# Side-chain swaps in a minibinder against a DUF1971 protein

The target was a DUF1971 domain-containing protein from Alphaproteobacteria.

Target sequence: MNGRSHSQTSQPTDGPDAASAPAPYRSTPVFDAATLPAALRADHSLKAGTWGLIQVLEGEVRLTYSDPHMTTVLKPGTPGRIGPQQVHFVEPLGPMKMRVEFYDRPPDG

Starting binder sequence: SNNAFENEFMVLFLANGDSPEMEKLYQEFKKEMKKAKTYEEKRAVFLKFKKKMMELKKKEQQQ

A model of the two together, with the target as the first chain:
């Protein structure tokens, strides 16, 4: 009943793995400058417990946050990050295509 | 392709949750919007369903 062998004490770290990216639970269709809904172009926010990731597929989109006020330009490879209840809006900076992904946890892990 | 009211409602729906009741409301919206032919009819459908969505959102957030 006891073959007690020595053991190497090596324990993996527990907890959420930052390298394991969460998946969005829902995404919008792709919008261009003509089809981008008006709600996205005016101050709005996501409900509590919801994160957004604005993915620009082509062109450039300006993202403006209200508090604190900050403006940044989004482009392919440079997504926009929206936290719960964070007031923001977007503006196309010319021809573009974008999509919004919605998460029930922070998209970075 | 969707009209402006359809895209507008879709974004509101996606931002506010994914409950079975909200999904059912969204499908009813799409059905009624498909029957609407004039701008005024489409606007009326959008406003009716936006109000219903806001009321449902309040109920679901009481918890």

All structures and binding effects described here were predicted by computation, and none was measured.

## Round 1: E8I

Under E8I, interaction with the target was predicted to be disfavoured. In binder helix 1, E8 had rested against target A38 and A39 and hydrogen-bonded to their backbone. Isoleucine's side chain cannot make such bonds, which may explain why the variant could not be placed reliably. The starting sequence remained the working design.

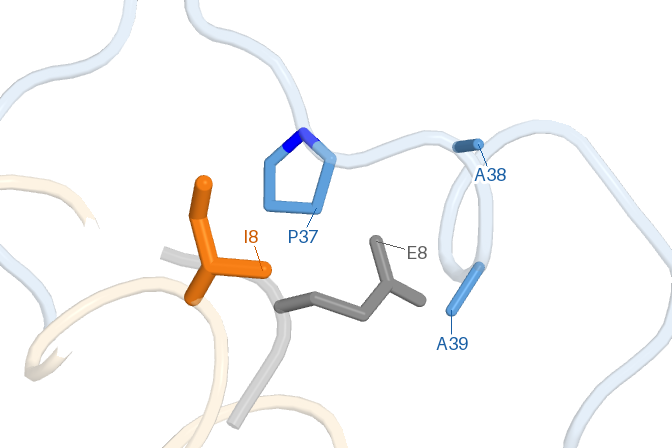
E8I beside target P37, A38 and A39, with the old side chain gray, the new one orange and target residues blue. In every panel, a dashed line is a polar contact in that particular model; the description keeps to bonds found in a majority of the models.

## Round 2: L14R

When introduced into helix 1, L14R impaired predicted binding and was dropped. Leucine had lain against target R26, T28 and F102, whereas the arginine variant had no dependable bound arrangement. A long, positive side chain probably suited neither the aromatic F102 nor the positive R26.

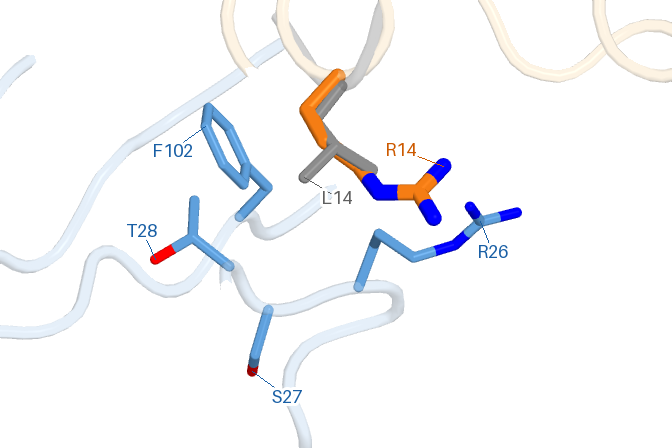
L14R laid onto the earlier design's pose, with target R26, T28 and F102.

## Round 3: N16Q

The takeaway for N16Q: predicted binding improved greatly. Both amides, at the end of helix 1, only grazed target K47. Elsewhere, binder E8 gained contact with target P37, and binder L12 with target A39. Glutamine favours helices more than asparagine does, so it may have helped seat this one. N16Q entered the working design.

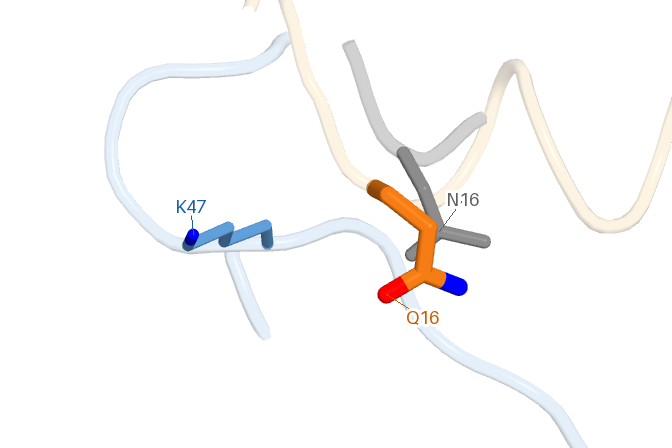
N16Q near target K47.

## Round 4: A15D

With A15D, the modelled interaction was strongly disfavoured. A15, in helix 1, had shared a backbone-to-backbone hydrogen bond with target K47, and the variant found no convincing fit. So close an approach may leave little room for a charged group that needs water around it. Alanine stayed.

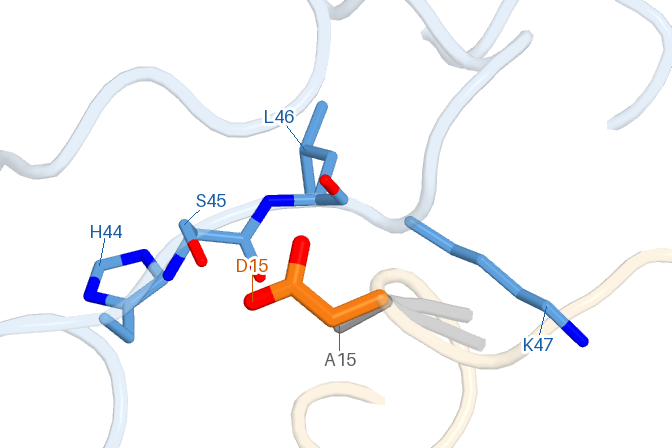
A15D laid onto the earlier design's pose, with target H44, S45, L46 and K47.

## Round 5: G17P

Introducing G17P severely impaired predicted binding. Glycine, in the loop after helix 1, had only brushed target Y25, K47 and T50, yet with proline the binder's placement became uncertain. The loop may need a backbone shape that glycine adopts easily and proline's ring forbids. The swap was discarded.

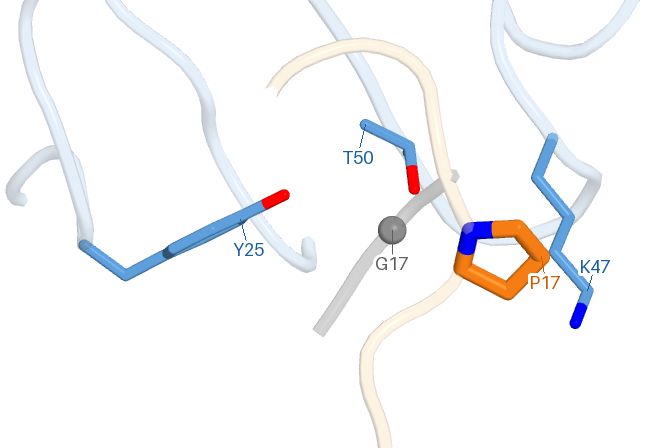
G17P laid onto the earlier design's pose, with target Y25, K47 and T50.

## Round 6: A15R

For A15R, the result was that computed binding deteriorated. Arginine kept the backbone bond to target K47, reached target A39, H44 and L46, and hydrogen-bonded to the A39 backbone. Binder L12, however, lost its contact with target A39. The added bulk may have disturbed helix 1 more than the new contacts repaid, and alanine was retained.

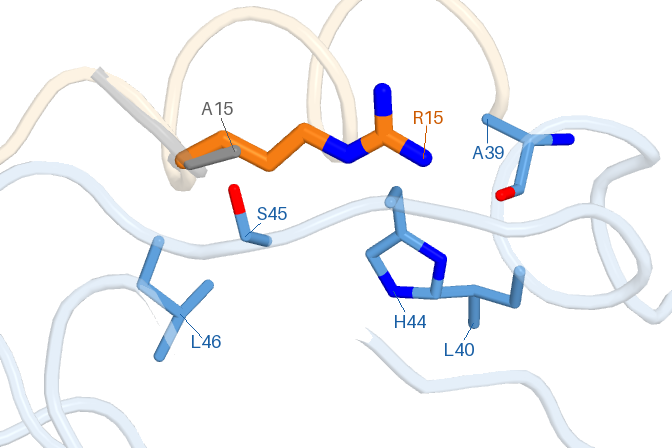
A15R among target A39, H44 and L46.

## Round 7: Q61D

Under Q61D, interaction was predicted to be favoured. Q61, in helix 3, had made no lasting target contact, and aspartate only skimmed target K47. A negative charge near that lysine plausibly added attraction, although the contact was too faint to establish this. Q61D joined N16Q in the working design.

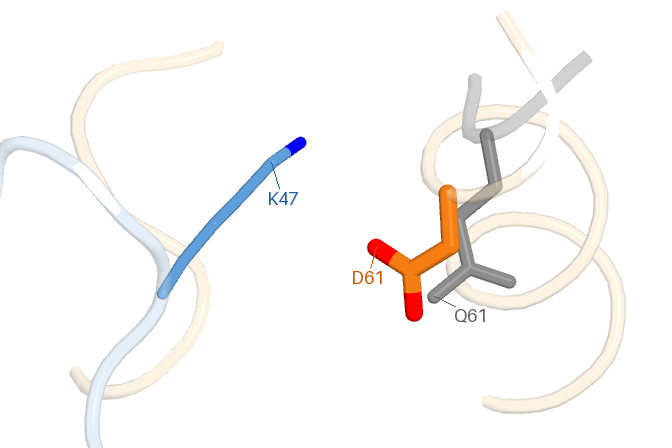
Q61D near target K47.

## Round 8: E8Y

Placed in helix 1, E8Y greatly weakened predicted binding and was set aside. Glutamate had contacted target P37 and A38 while hydrogen-bonding to the backbone of A38 and A39. The tyrosine variant gave no trustworthy complex, perhaps because a hydroxyl on a rigid ring could not reproduce the carboxylate's bonding geometry.

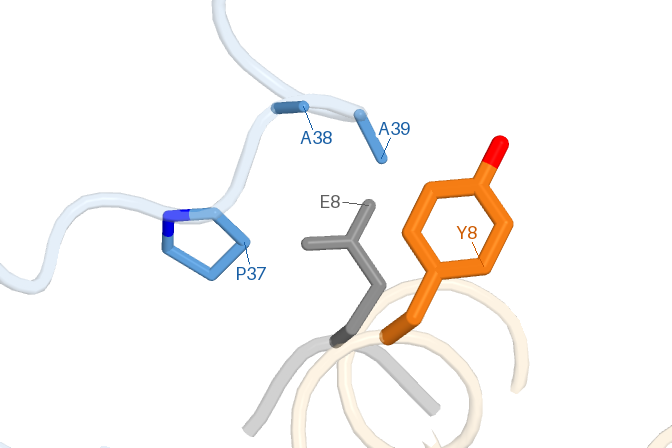
E8Y beside target P37, A38 and A39.

## Round 9: G17F

The takeaway for G17F: modelled binding deteriorated sharply. Of glycine's light contacts with target Y25, K47 and T50, phenylalanine kept only K47. Binder D18 also left the vicinity of target D104, so a like-charge pairing disappeared without any net benefit. Together with G17P, this suggested that the loop's shape depended on glycine, which stayed.

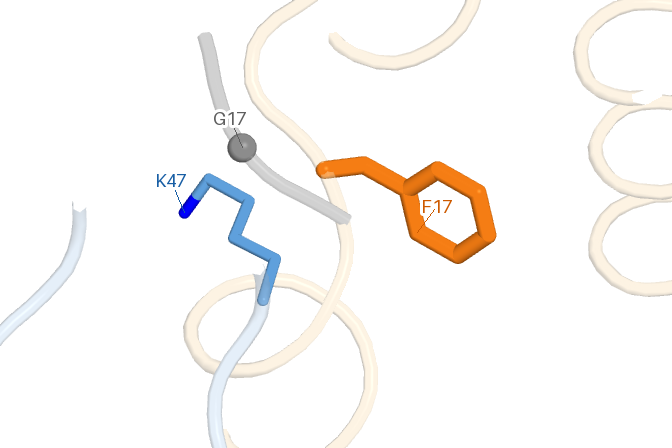
G17F near target K47, with the old binder laid onto the new pose.

## Round 10: E8F

With E8F, the computed interaction was heavily disfavoured, and the swap was rejected. Phenylalanine had nothing to replace glutamate's hydrogen bonds to target A38 and A39, and no reliable placement emerged. Isoleucine, tyrosine and phenylalanine all pointed to a site that valued polar bonding over hydrophobic bulk.

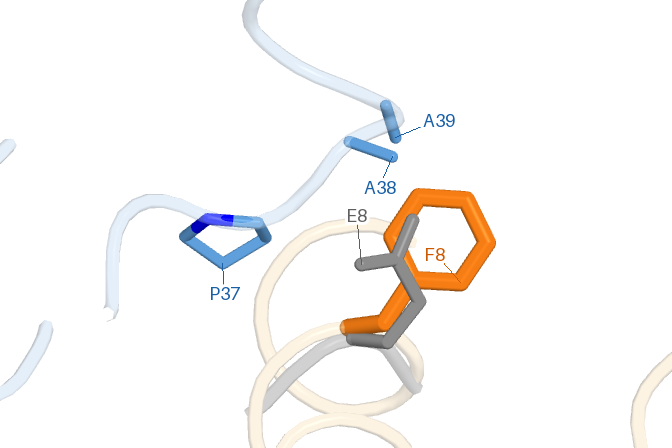
E8F laid onto the earlier design's pose, with target P37, A38 and A39.

## Round 11: D18G

When introduced into the loop, D18G impaired predicted binding. Aspartate had leaned on target Y25 while sitting near the similarly charged target D104. Glycine removed that likely repulsion but held no stable contact at all. Lost packing or a looser loop may have outweighed the relief, and D18G was not kept.

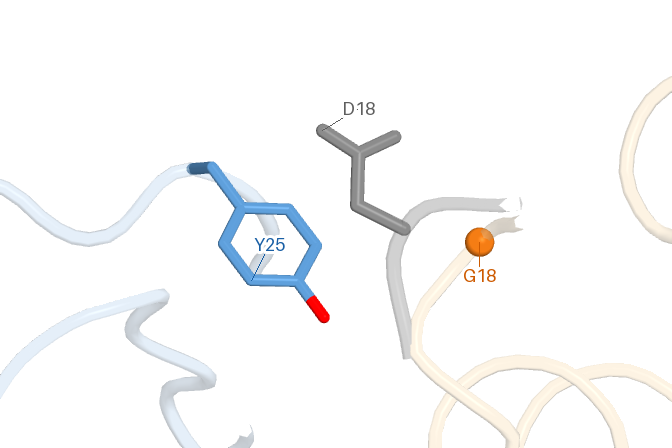
D18G beside target Y25.

## Round 12: L14S and A44K

For L14S with A44K, predicted binding deteriorated. In helix 1, serine preserved leucine's contacts with target R26 and F102 and added a backbone hydrogen bond to target Y25. Binder position 44, in helix 3, had no persistent target contact before or after. These contacts did not explain the decline, and neither swap could be blamed alone. Both were dropped.

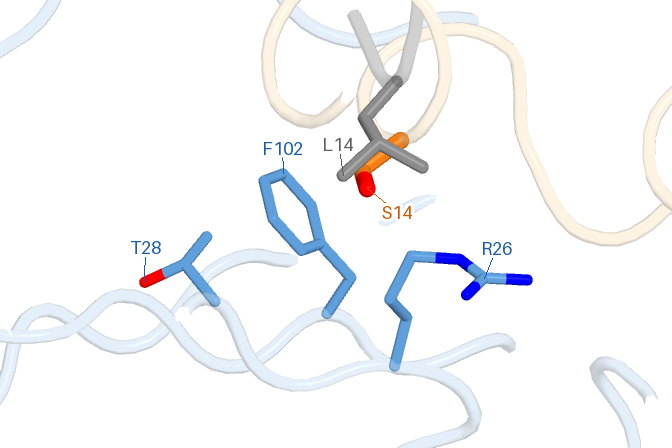
L14S with target R26, T28 and F102.

## Round 13: E60Y

Under E60Y, interaction was predicted to be disfavoured. E60, in helix 3, had formed a salt bridge with target K47, which tyrosine scarcely reached. Losing that charge pair was the likely cost, even though binder D18 no longer sat close to target D104. Glutamate stayed.

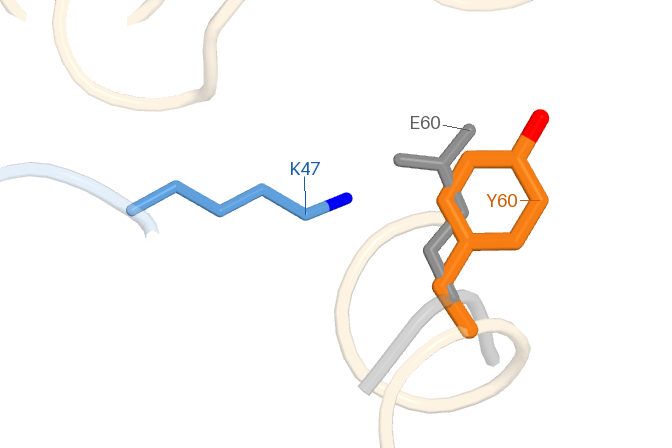
E60Y near target K47.

## Round 14: M10L

Introducing M10L had no clear effect on predicted binding. Methionine and leucine both lay against target P29 from helix 1, suggesting that either nonpolar side chain could cover the proline ring. The working design kept methionine.

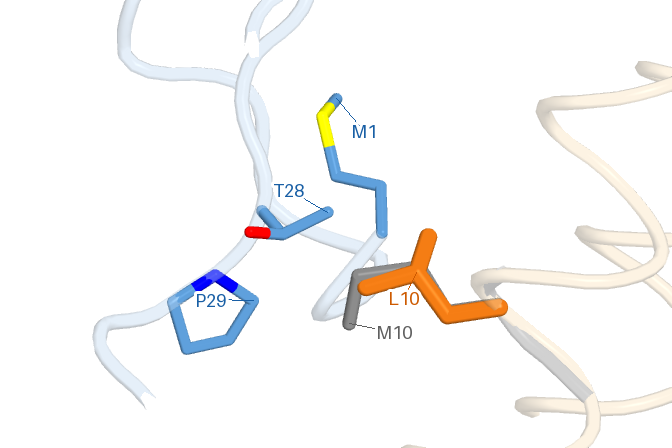
M10L with target T28 and P29.

## Round 15: F13V

The takeaway for F13V: computed binding improved. Phenylalanine, in helix 1, had pressed against target R26, whereas valine made no sustained contact. Binder L14 gained a backbone hydrogen bond to target Y25, while binder L12 lost touch with target A39. Removing the ring may have let this end of the helix settle closer. F13V was carried forward.

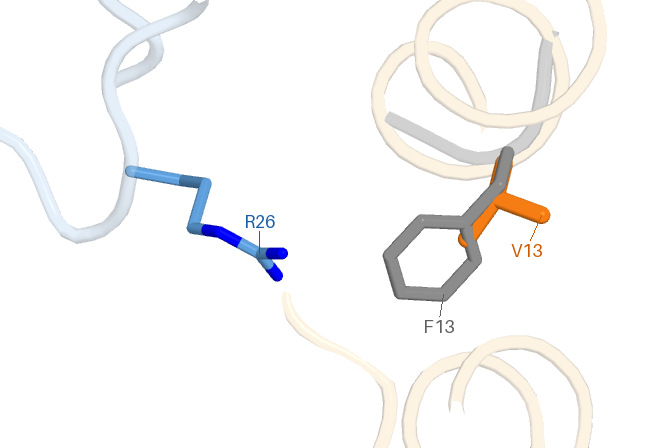
F13V beside target R26.

## Round 16: M10L

With M10L repeated in the design carrying V13, the modelled interaction was essentially unaffected. Both side chains now touched target T28 as well as P29, again appearing interchangeable. Methionine remained.

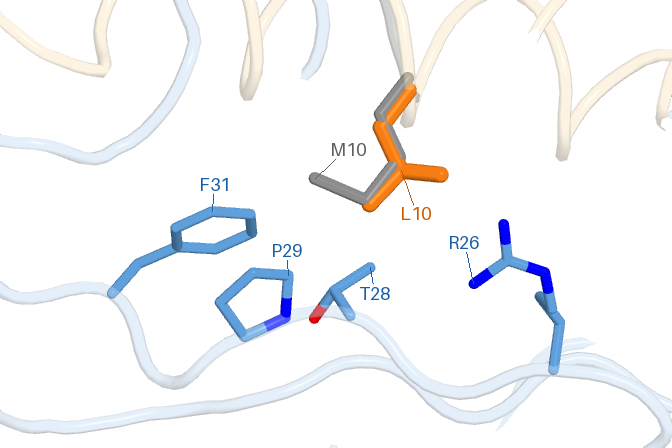
M10L with target R26, T28, P29 and F31.

## Round 17: L14S and D18N

Introduced together, L14S and D18N improved predicted binding, and both entered the working design. Serine kept the backbone bond to target Y25 and the contact with F102, and hydrogen-bonded to target R26 where leucine had only rested against it. In the loop, asparagine retained contact with target Y25 and replaced the like-charge pairing at target D104 with packing and a hydrogen bond. Binder L12 also regained target A39.

A neutral amide plausibly relieved repulsion while preserving the packing that glycine had lost. Still, neither swap was tested alone, and the earlier L14S variant had differed at other positions too, so the credit belonged to the pair.

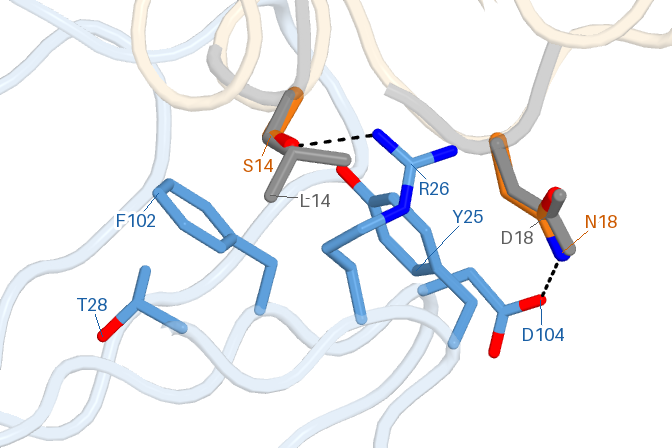
L14S and D18N with target Y25, R26, F102 and D104.

## Round 18: N7W

For N7W, predicted binding held steady. Asparagine, in helix 1, had touched target F31, and tryptophan reached both F31 and P29. The broader contact brought no evident advantage, so asparagine stayed.

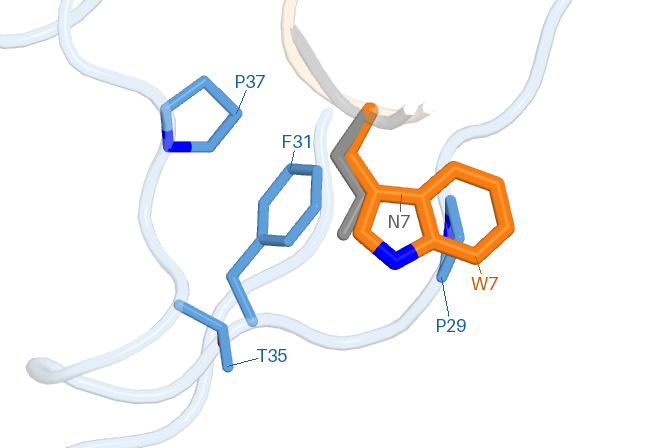
N7W with target P29, F31, T35 and P37.

## Round 19: V11L

Under V11L, interaction was predicted to be about the same. Valine, in helix 1, had nestled against target F31, P37 and L40. Leucine gave up F31 and added target A39 and F102. Elsewhere, binder D61 formed a salt bridge with target K47, and binder L12 lost target A39. The gains and losses may have cancelled, and valine was retained.

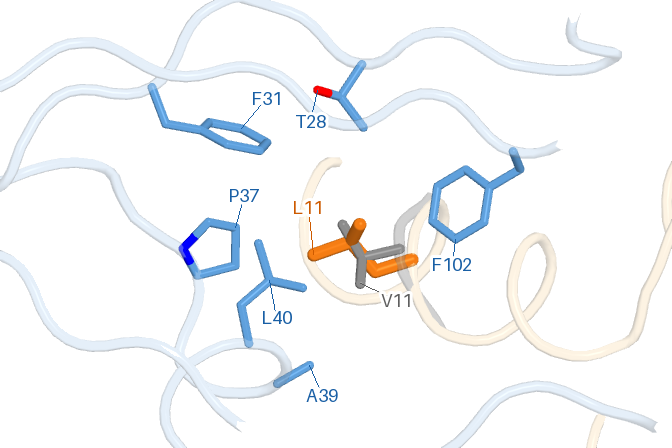
V11L among target F31, P37, A39, L40 and F102.

## The final design

The best design in the series carried F13V, L14S, N16Q, D18N and Q61D. Its predicted binding ranked far above that of the start, and its interface was modelled with confidence.

Final binder sequence: SNNAFENEFMVLVSAQGNSPEMEKLYQEFKKEMKKAKTYEEKRAVFLKFKKKMMELKKKEDQQ

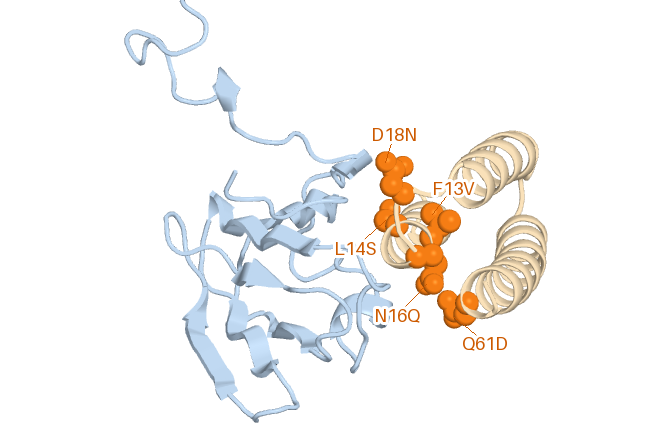
The final complex, with the target pale blue, the binder pale orange and side chains that differ from the start as orange spheres.

## What this target wants from a binder

The predictions favoured an interface carried mainly by binder helix 1. They preferred glutamate at position 8, bonded to the backbone of target A38 and A39, and small alanine at 15, beside target K47. Medium nonpolar side chains served at 10 (methionine or leucine, on target P29) and 11 (valine or leucine, on target P37 and L40). Valine was preferred to phenylalanine at 13 and glutamine to asparagine at 16, apparently through indirect effects.

Around the binder's loop, they favoured glycine at 17 and the pairing of S14 with N18, which hydrogen-bonded to target R26 and D104 respectively. Acidic binder residues complemented the target's positive charges: E60 and D61 near K47, and the unvaried E23 against R26.

The predictions argued against hydrophobic or aromatic residues at binder position 8, arginine at 14, larger charged residues at 15, proline or phenylalanine at 17, glycine at 18, and giving up the salt bridge at 60. Extra contact alone, as with A15R or N7W, did not improve predicted binding.